An aspartate in a loop, just past a short run of hydrophobic residues, marks the site considered here on excisionase from Psychrobacter. The binder is an antibody Fv with a heavy chain (HC) and a light chain (LC), numbered sequentially along each chain rather than by an antibody scheme. All structures and effects on binding here are computed predictions, not laboratory measurements.

Target sequence: MKGIYYTTQDIKDIFQWKSSDTIKQRQKSGFLPKPDIKGRPNKWLKVKIDAIVGIDTDPEIQDKLTK

Starting design: VH: EVQLVESGGGLVQPGGSLRLSCAASGFTFSDSYMNWVRQAPGKGLEWVGEIANVNNLYTTHYAESVKGRFTISRDDSKNSLYLQMNSLKTEDTAVYYCARDLRPRRRRGKPLNPDSPWGQGTTVTVSS VL: DIVMTQTPLSLSVTPGQPASISCKSSQSVLVLKRITFLNWVLQKPGQSPQRLIYEASKRDSGVPDRFSGSGSGTDFTLKISRVEAEDVGVYYCMQALPPPTFGQGTKLEIK

This is the structural model for those sequences.
């Protein structure tokens, strides 16, 4: 079953960012939303990040969010 | 064929409110991300905000210049996009366009190649 | 915010001659290692904007093949192989990552 979150590494891979300092900068600028779960690693809801990149979230993940 | 028609523009005093509408036809509105873009007199284009589709839970994003004052909403059953503008400032004076998807879209891993129509615009003037 | 810088800001061209517009972004607009979030938009006099090119190099439906886009990363070019009278207007490059941002525009005129 696919998880509903991207991790910090997933975010870096999606946007081709090399450094976690970039994550902090893009959060401060408002480009990247705050993590939905703070931890090691931080996690962002896939539906929020997918909207930034213009993709439809997997229907299986969508179903989990609406239940 | 594909058509976007904005309405609701007008003259309003600073601090006032105004609600813009955009009526869509000729495409599957519910699949599209929708955008508001504005153009101040004699100036270039400025993105205002975006609302995603139902698959992405209608997630919204706003330009910093309007965040907290403007709210984008949509009604997929009416093929309509809305912009609620509150606490208007003189610098909000512009022609406001609605526009379909501004970025490449993918569904189930496959690229979408939609038209990217813009409406004809509606004029908002904020002055005393 | 990603700054989009166009050059030149104004262009005057004899009909039938080529034109070229450069656009540089302050940061890469490549997403998922393969998708370039770069559009070219034309606003003809008295009209609303219309997209010409998406993903840096793909023409929208109905856009003549004399328009071509190229580039990657941060450096992009729009070329018109033979300028025609209906090509007059302001050309914007635009990156589509939130917040989307536009270049300053390049005004194309006919000599």
């Amino acid at each position: 079953m696919k998880g509903i979150y991207y991790t910090t590494q997933d975010i870096k891979d999606i946007f081709q960012w090399k450094s976690s300092d970039t994550i902090k900068q893009r959060q401060k600028s408002g480009f990247l939303p705050k993590p939905d779960i703070k931890g090691r690693p931080n996690k962002w809801l896939k539906v929020k990040i997918d909207a930034i990149v213009g993709i439809d979230t997997d229907p299986e993940i969508q179903d989990k969010l609406t239940k | 064929e594909v058509q976007l028609v904005e309405s609701g523009g007008g003259l309003v005093q600073p601090g006032g409110s105004l609600r813009l509408s955009c009526a869509a036809s000729g495409f599957t509105f519910s699949d599209s991300y929708m955008n508001w873009v504005r153009q101040a007199p004699g100036k270039g284009l400025e993105w205002v905000g975006e609302i995603a589709n139902v698959n992405n839970l209608y997630t919204t994003h706003y330009a910093e210049s309007v965040k907290g004052r403007f709210t984008i909403s949509r009604d997929d059953s009416k093929n309509s996009l809305y912009l609620q503008m509150n606490s208007l400032k003189t610098e909000d004076t512009a022609v406001y366009y609605c526009a379909r998807d501004l970025r490449p879209r993918r569904r189930r891993g496959k690229p979408l190649n939609p038209d990217s129509p813009w409406g004809q615009g509606t004029t908002v003037t904020v002055s005393s | 915010d990603i700054v989009m810088t166009q050059t030149p800001l104004s262009l005057s061209v004899t009909p039938g001659q080529p034109a070229s517009i450069s656009c540089k972004s302050s940061q890469s607009v490549l997403v998922l290692k393969r998708i370039t979030f770069l559009n070219w938009v034309l606003q003809k006099p008295g009209q609303s904007p219309q997209r010409l090119i998406y993903e840096a190099s793909k023409r929208d439906s109905g856009v003549p093949d004399r328009f071509s886009g190229s580039g990657s990363g941060t450096d992009f070019t729009l070329k018109i192989s033979r300028v025609e009278a209906e090509d007059v207007g302001v050309y914007y490059c635009m990156q589509a990552l939130p917040p989307p941002t536009f270049g300053q525009g390049t005004k194309l005129e006919i000599k």

At the start, an arginine-rich HC CDR3 lies along target residues Ala51 to Asp56, the aspartate just mentioned. LC CDR1 and CDR3 cover target Ile14, Phe15, Phe31, Ile52 and Val53. Each variant is made from the running best, and its edits carry forward only if it improves on that design.

## Variant 1

HC p.Asn53Tyr/LC p.Leu30Ile is predicted to have a neutral influence on binding. HC Asn53 hydrogen-bonds to target Asp56, whereas the tyrosine only grazes target Ala51. LC Leu30 rests against target Gln16, which the isoleucine merely brushes. The pose shifts, and gains elsewhere may offset the losses. The starting design remains the running best.

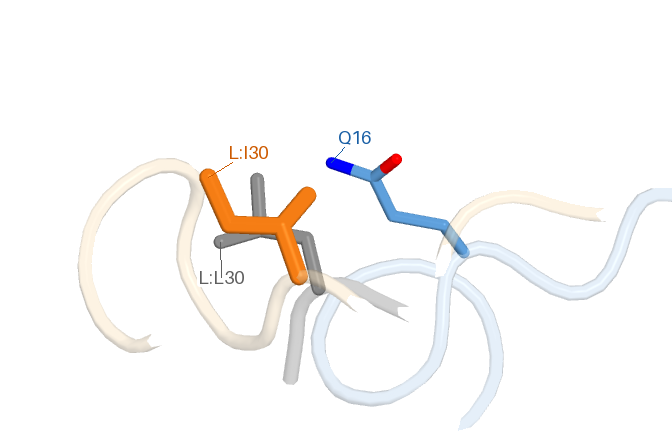
LC p.Leu30Ile beside target Gln16, with the old binder laid onto the new pose, the old side chain gray, the new one orange and the target blue. Dashes in these pictures mark polar contacts in a single prediction; only those that persist from model to model count as bonds in the text.

## Variant 2

The predicted affinity of the LC p.Phe37Arg variant comes out ahead of the running best. The phenylalanine lies against target Val53, while the arginine hydrogen-bonds to that residue's backbone. Carbonyls near a helix end often lack partners, so a long donor plausibly suits this spot. LC Val31 also gains contact with target Phe15, and LC Leu32 with target Val53, although LC Pro98 leaves target Phe31. The edit is kept.

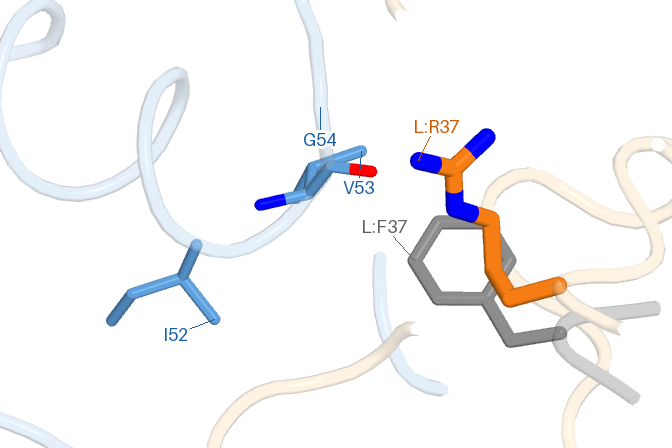
LC p.Phe37Arg with target Ile52, Val53 and Gly54.

## Variant 3

For binding, HC p.Arg103Tyr/p.Arg106Ile is predicted to be harmful. HC Arg103 donates hydrogen bonds to the backbone of target Ala51 and Ile52, and HC Arg106 pairs its backbone with target Gly54 and Asp56. The variant cannot be placed reliably, so its contacts are unknown. Losing the donor at HC 103 is one possible cause, but the edits are not separated.

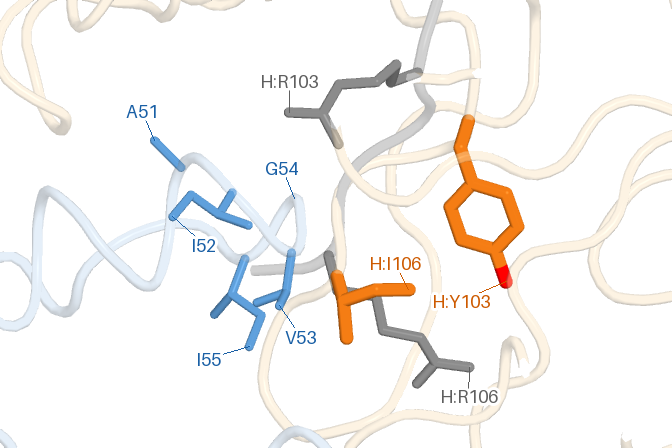
HC p.Arg103Tyr/p.Arg106Ile with target Ala51 through Ile55.

## Variant 4

Modeled here is HC p.Leu112Val, and it appears to leave binding unaffected. Both side chains only skim target Asp56, so shortening the leucine probably gives up little. A new hydrogen bond from the HC Asn55 backbone to target Gln62 brings no evident benefit, and leucine stays.

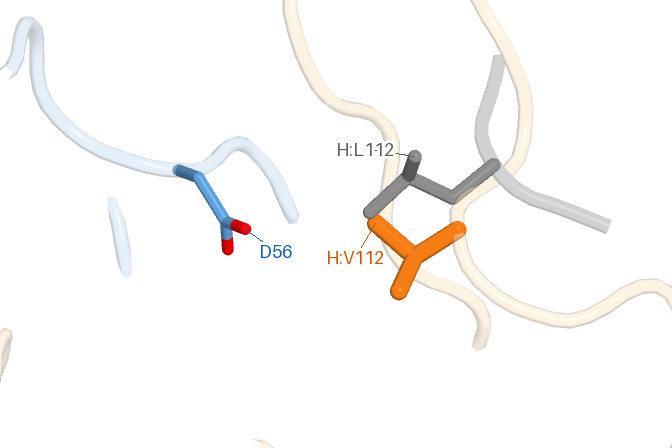
HC p.Leu112Val beside target Asp56.

## Variant 5

HC p.Arg103His/p.Arg105Pro is predicted to disfavor binding. HC Arg103 reaches the backbone of target Ala51 and Ile52, but the shorter histidine finds no lasting partner. Proline at HC 105 gives up the salt bridge to target Asp56 and most of the contact with target Gly54. Either loss could explain the decline.

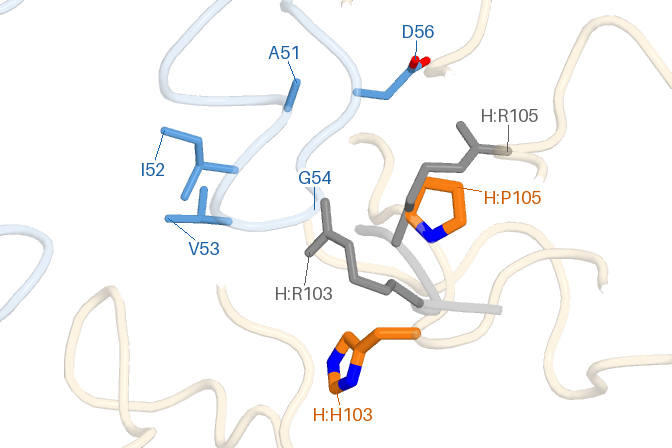
HC p.Arg103His/p.Arg105Pro with target Ala51, Ile52, Gly54 and Asp56.

## Variant 6

The computed affinity of the HC p.Pro104Ser/LC p.Val31Tyr variant falls far behind the running best. HC Pro104 hardly meets target Gly54, while LC Val31 nestles against target Phe15 and Val53. No dependable pose emerges after the edits. Tyrosine may be too large for the valine's space, though losing the proline could also alter the HC loop.

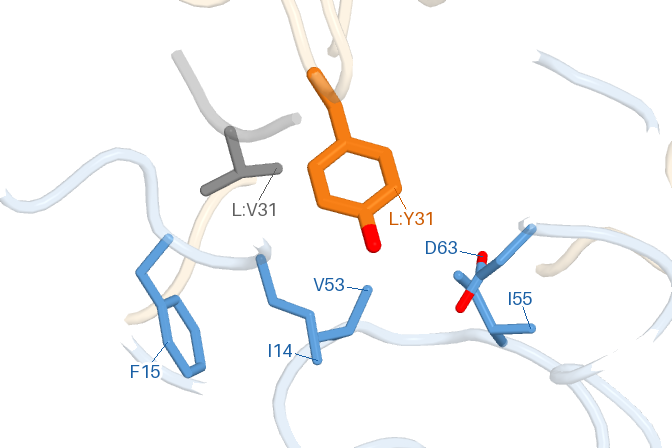
LC p.Val31Tyr with target Ile14, Phe15, Val53 and Ile55.

## Variant 7

HC p.Arg107Leu is expected to harm binding. The arginine both lies against target Asp56 and forms a salt bridge with it. Leucine keeps the physical contact but has no charge. Because this edit comes alone, it suggests that charge pairing is what makes the arginine useful.

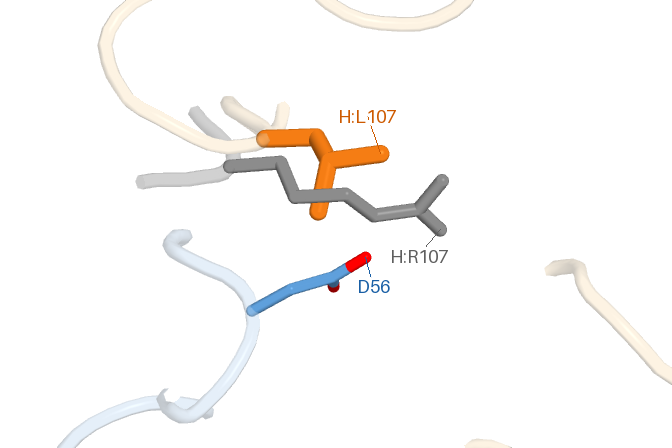
HC p.Arg107Leu beside target Asp56.

## Variant 8

Modeled next is HC p.Asp101Asn/LC p.Pro98Leu, which appears to enhance binding greatly. HC 101 has no stable contact with the target before or after. LC Pro98 touches target Ile52, while leucine covers both target Ala51 and Ile52 and adds a backbone-to-backbone hydrogen bond with the latter. Unlike proline, leucine has a backbone NH to donate.

The pose also shifts: HC Arg103 moves to target Gly54 and Ile55, and HC Arg105 loses its salt bridge. The leucine offers the visible explanation, but removing a charge from the HC loop may contribute. Both edits carry forward.

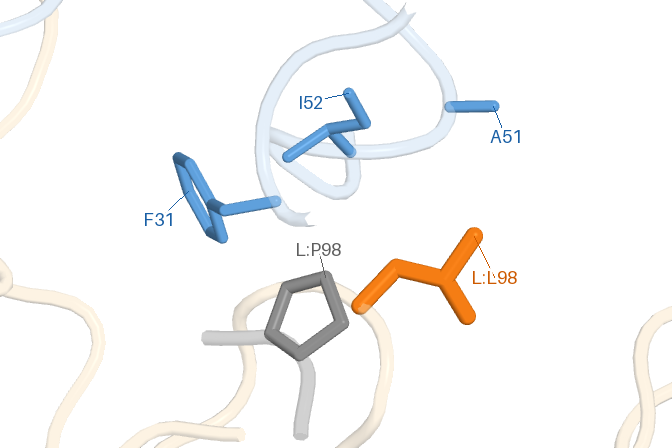
LC p.Pro98Leu with target Phe31, Ala51 and Ile52.

## Variant 9

LC p.Leu98Ile is predicted to disfavor binding strongly. Isoleucine retains the backbone bond and side-chain contact with target Ile52 but no longer reaches target Ala51. The two side chains are isomers, so shape probably matters here: branching next to the backbone seems to fit less well than branching farther out.

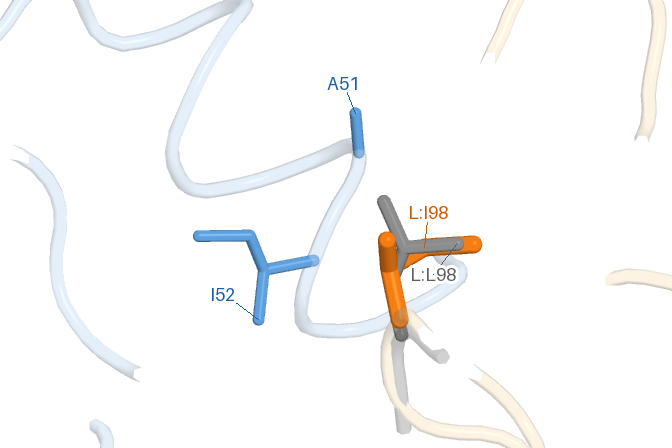
LC p.Leu98Ile with target Ala51 and Ile52.

## Variant 10

Set against the running best, the LC p.Val31Trp variant comes out far behind in predicted affinity. Valine fits against target Phe15 and Val53, whereas tryptophan yields no trustworthy pose. With no accompanying edit, the likeliest reading is that this space cannot take a bulky ring.

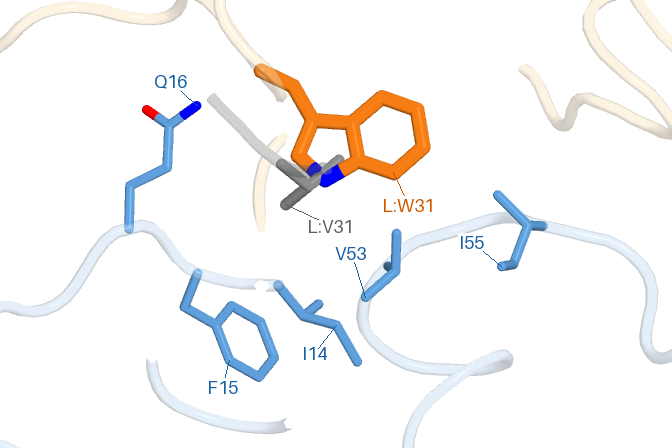
LC p.Val31Trp with target Ile14, Phe15, Gln16, Val53 and Ile55.

## Variant 11

For binding, HC p.Pro104Gly/p.Arg106Tyr is predicted to be beneficial. In the running best, both original residues lean on target Ile55, and HC Arg106 also hydrogen-bonds to target Tyr6 and pairs with target Asp50. Afterward, the glycine only brushes target Gly54, while the tyrosine's backbone bonds to that of target Gly54 and Asp56.

HC Arg103 returns to the backbone of target Ala51 and Ile52, and HC Arg105 regains its salt bridge to target Asp56. The gain may therefore come from reseating the whole loop, and neither edit can claim it alone. Both are kept.

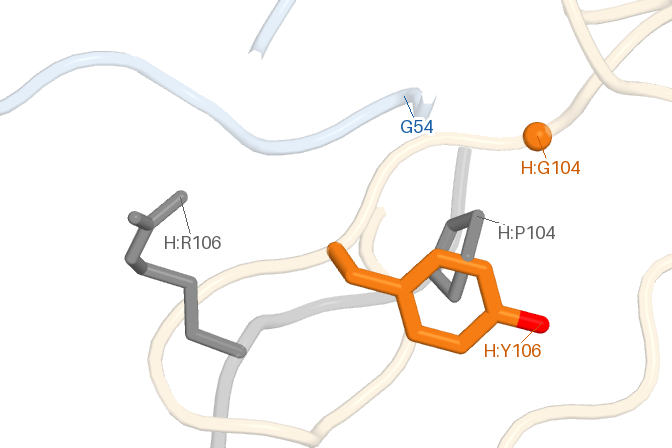
HC p.Pro104Gly/p.Arg106Tyr near target Gly54, with the old binder laid onto the new pose.

## Variant 12

In the model, HC p.Leu112Val/LC p.Leu30Val appears to leave binding unchanged. The shorter HC 112 loosens its contact with target Asp56, and LC 30 stays at the fringe of target Ile14, Phe15 and Gln16. Both positions seem peripheral, and neither edit is retained.

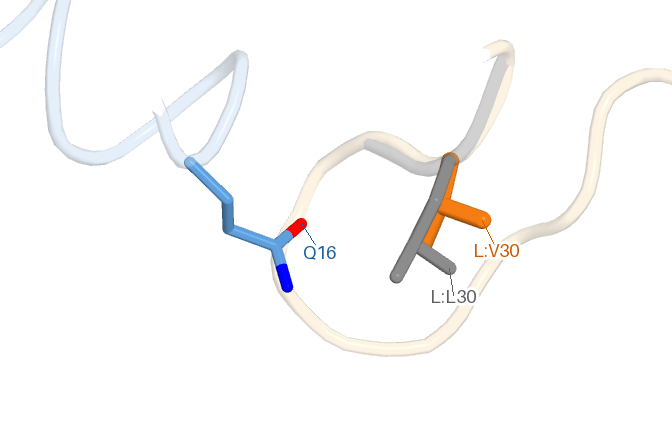
LC p.Leu30Val beside target Gln16.

## Variant 13

LC p.Leu30Ile/p.Val31Ile is predicted to weigh heavily against binding. LC 30 remains marginal, and LC Ile31 still meets target Phe15 and Val53. Elsewhere, LC Gln27 loses target Arg26, and HC Asn56 trades target Gln62 for Val47 and Ala51. The local contacts do not explain so large a drop. Since variants 1 and 12 tolerate changes at LC 30, extra bulk at LC 31 is the likelier, though unproven, cause.

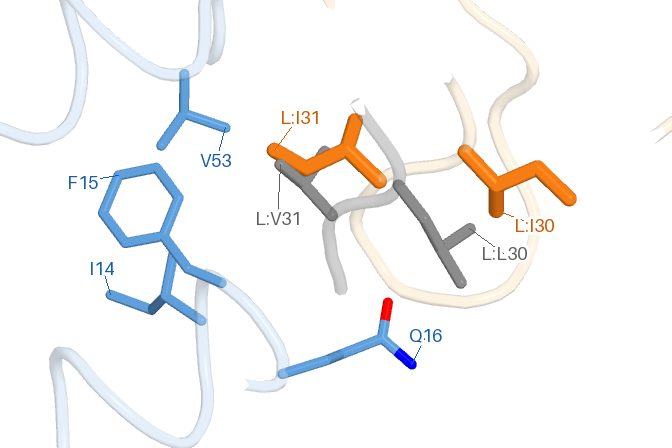
LC p.Leu30Ile/p.Val31Ile with target Ile14, Phe15, Gln16 and Val53.

## Variant 14

The modeled affinity of the HC p.Arg107His/LC p.Val31Tyr variant trails the running best by a wide margin. Its pose is too uncertain to read. Histidine, mostly uncharged, is a poor substitute in the salt bridge to target Asp56, and tyrosine probably crowds target Phe15 and Val53. Both ideas agree with variants 7 and 10, but their shares are unknown.

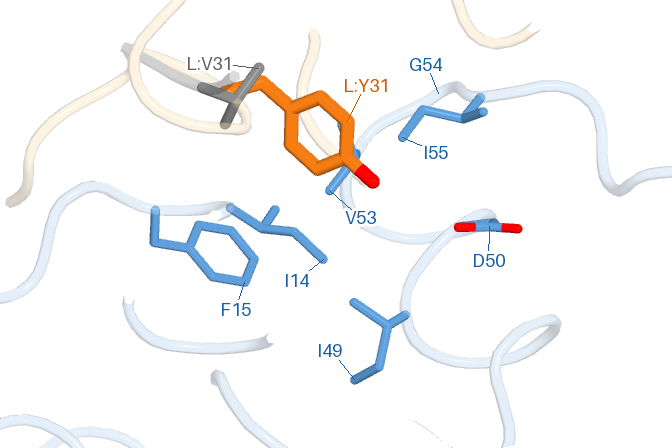
LC p.Val31Tyr with target Ile14, Phe15, Val53 and Ile55, the variant laid onto the earlier design's pose.

## Variant 15

HC p.Arg105Glu/LC p.Leu98Ile is computed to be very harmful to binding. The salt bridge from HC 105 to target Asp56 disappears, and the glutamate settles against target Gly54. LC Ile98 again misses target Ala51. That LC edit causes a large decline alone in variant 9, so the cost of reversing the charge cannot be judged here.

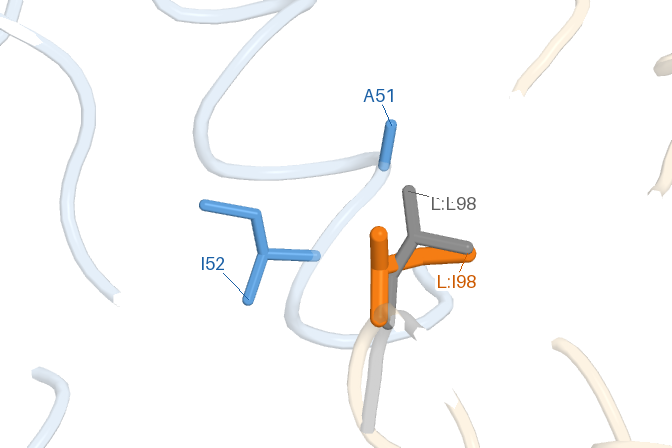
LC p.Leu98Ile beside target Ala51 and Ile52.

## Variant 16

What is modeled here is LC p.Leu98Phe, and it appears to impair binding. Phenylalanine preserves the backbone bond and packing with target Ile52 but, like isoleucine, loses target Ala51. The penalty is smaller than isoleucine's, a difference the contacts do not explain. Leucine's advantage seems to lie in spanning both target residues.

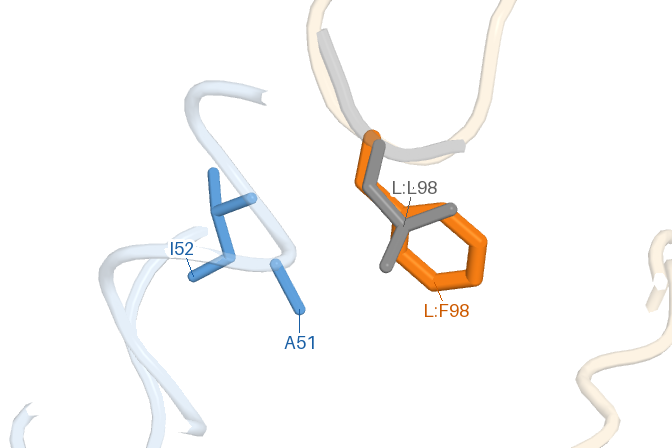
LC p.Leu98Phe with target Ala51 and Ile52.

## Variant 17

LC p.Gln27Glu/p.Leu32Val is predicted to disfavor binding. Glutamate turns the hydrogen bond with target Arg26 into a salt bridge. Valine keeps the leucine's backbone bond to target Ile14 and its contacts with target Ile14 and Ile55. However, neighboring LC Lys33 loses its backbone hydrogen bond to target Gln16, suggesting a disturbed loop. A new salt bridge does not guarantee a better design.

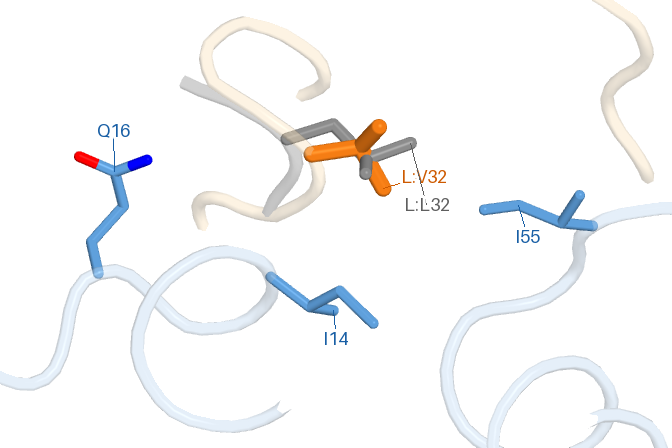
LC p.Leu32Val with target Ile14, Gln16 and Ile55.

## Variant 18

The expected affinity of the HC p.Tyr106Phe/LC p.Leu97Tyr variant comes out far behind the running best. HC Phe106 keeps the backbone pairing and adds contact with target Ile55. LC Leu97 sits against target Phe31 and Val53, but tyrosine scarcely reaches the first and loses the second. LC Gln27, Val31 and Leu32 also lose packing. This points toward disruption around LC 97, although neither edit is tested alone.

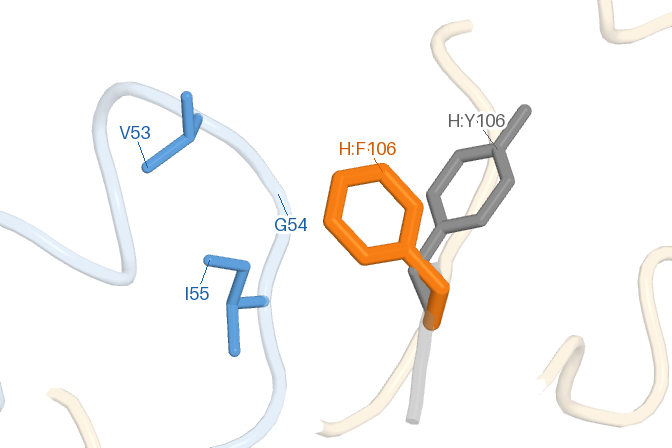
HC p.Tyr106Phe with target Val53, Gly54 and Ile55.

## The resulting design

The overall best is variant 11, predicted to bind far better than the start. It carries HC p.Asp101Asn/p.Pro104Gly/p.Arg106Tyr and LC p.Phe37Arg/p.Pro98Leu.

Final design: VH: EVQLVESGGGLVQPGGSLRLSCAASGFTFSDSYMNWVRQAPGKGLEWVGEIANVNNLYTTHYAESVKGRFTISRDDSKNSLYLQMNSLKTEDTAVYYCARNLRGRYRRGKPLNPDSPWGQGTTVTVSS VL: DIVMTQTPLSLSVTPGQPASISCKSSQSVLVLKRITRLNWVLQKPGQSPQRLIYEASKRDSGVPDRFSGSGSGTDFTLKISRVEAEDVGVYYCMQALLPPTFGQGTKLEIK

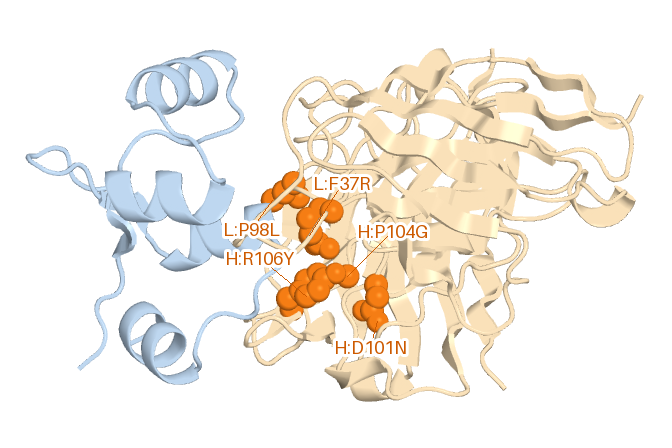
The final complex, with the target pale blue, the binder pale orange and the side chains that differ from the start as orange spheres.

## What this target wants

The predictions favor closely fitted aliphatic side chains on the hydrophobic patch: LC Val31 against target Phe15 and Val53, LC Leu32 against target Ile14 and Ile55, LC Leu97 against target Phe31 and Val53, and LC Leu98 across target Ala51 and Ile52.

They also favor hydrogen-bond partners for the target backbone from Ala51 to Asp56, supplied by the side chains of HC Arg103 and LC Arg37 and the backbones of LC Leu98 and HC Tyr106. Target Asp56 is best met with positive charge, most clearly from HC Arg107 and probably also from HC Arg105. HC 112 and LC 30 appear tolerant of conservative changes.

The predictions argue against enlarging LC Val31, replacing LC Leu98 with isoleucine or phenylalanine, and removing the charge at HC 107. On weaker evidence from paired edits, they also discourage replacing HC Arg103 or putting tyrosine at LC 97.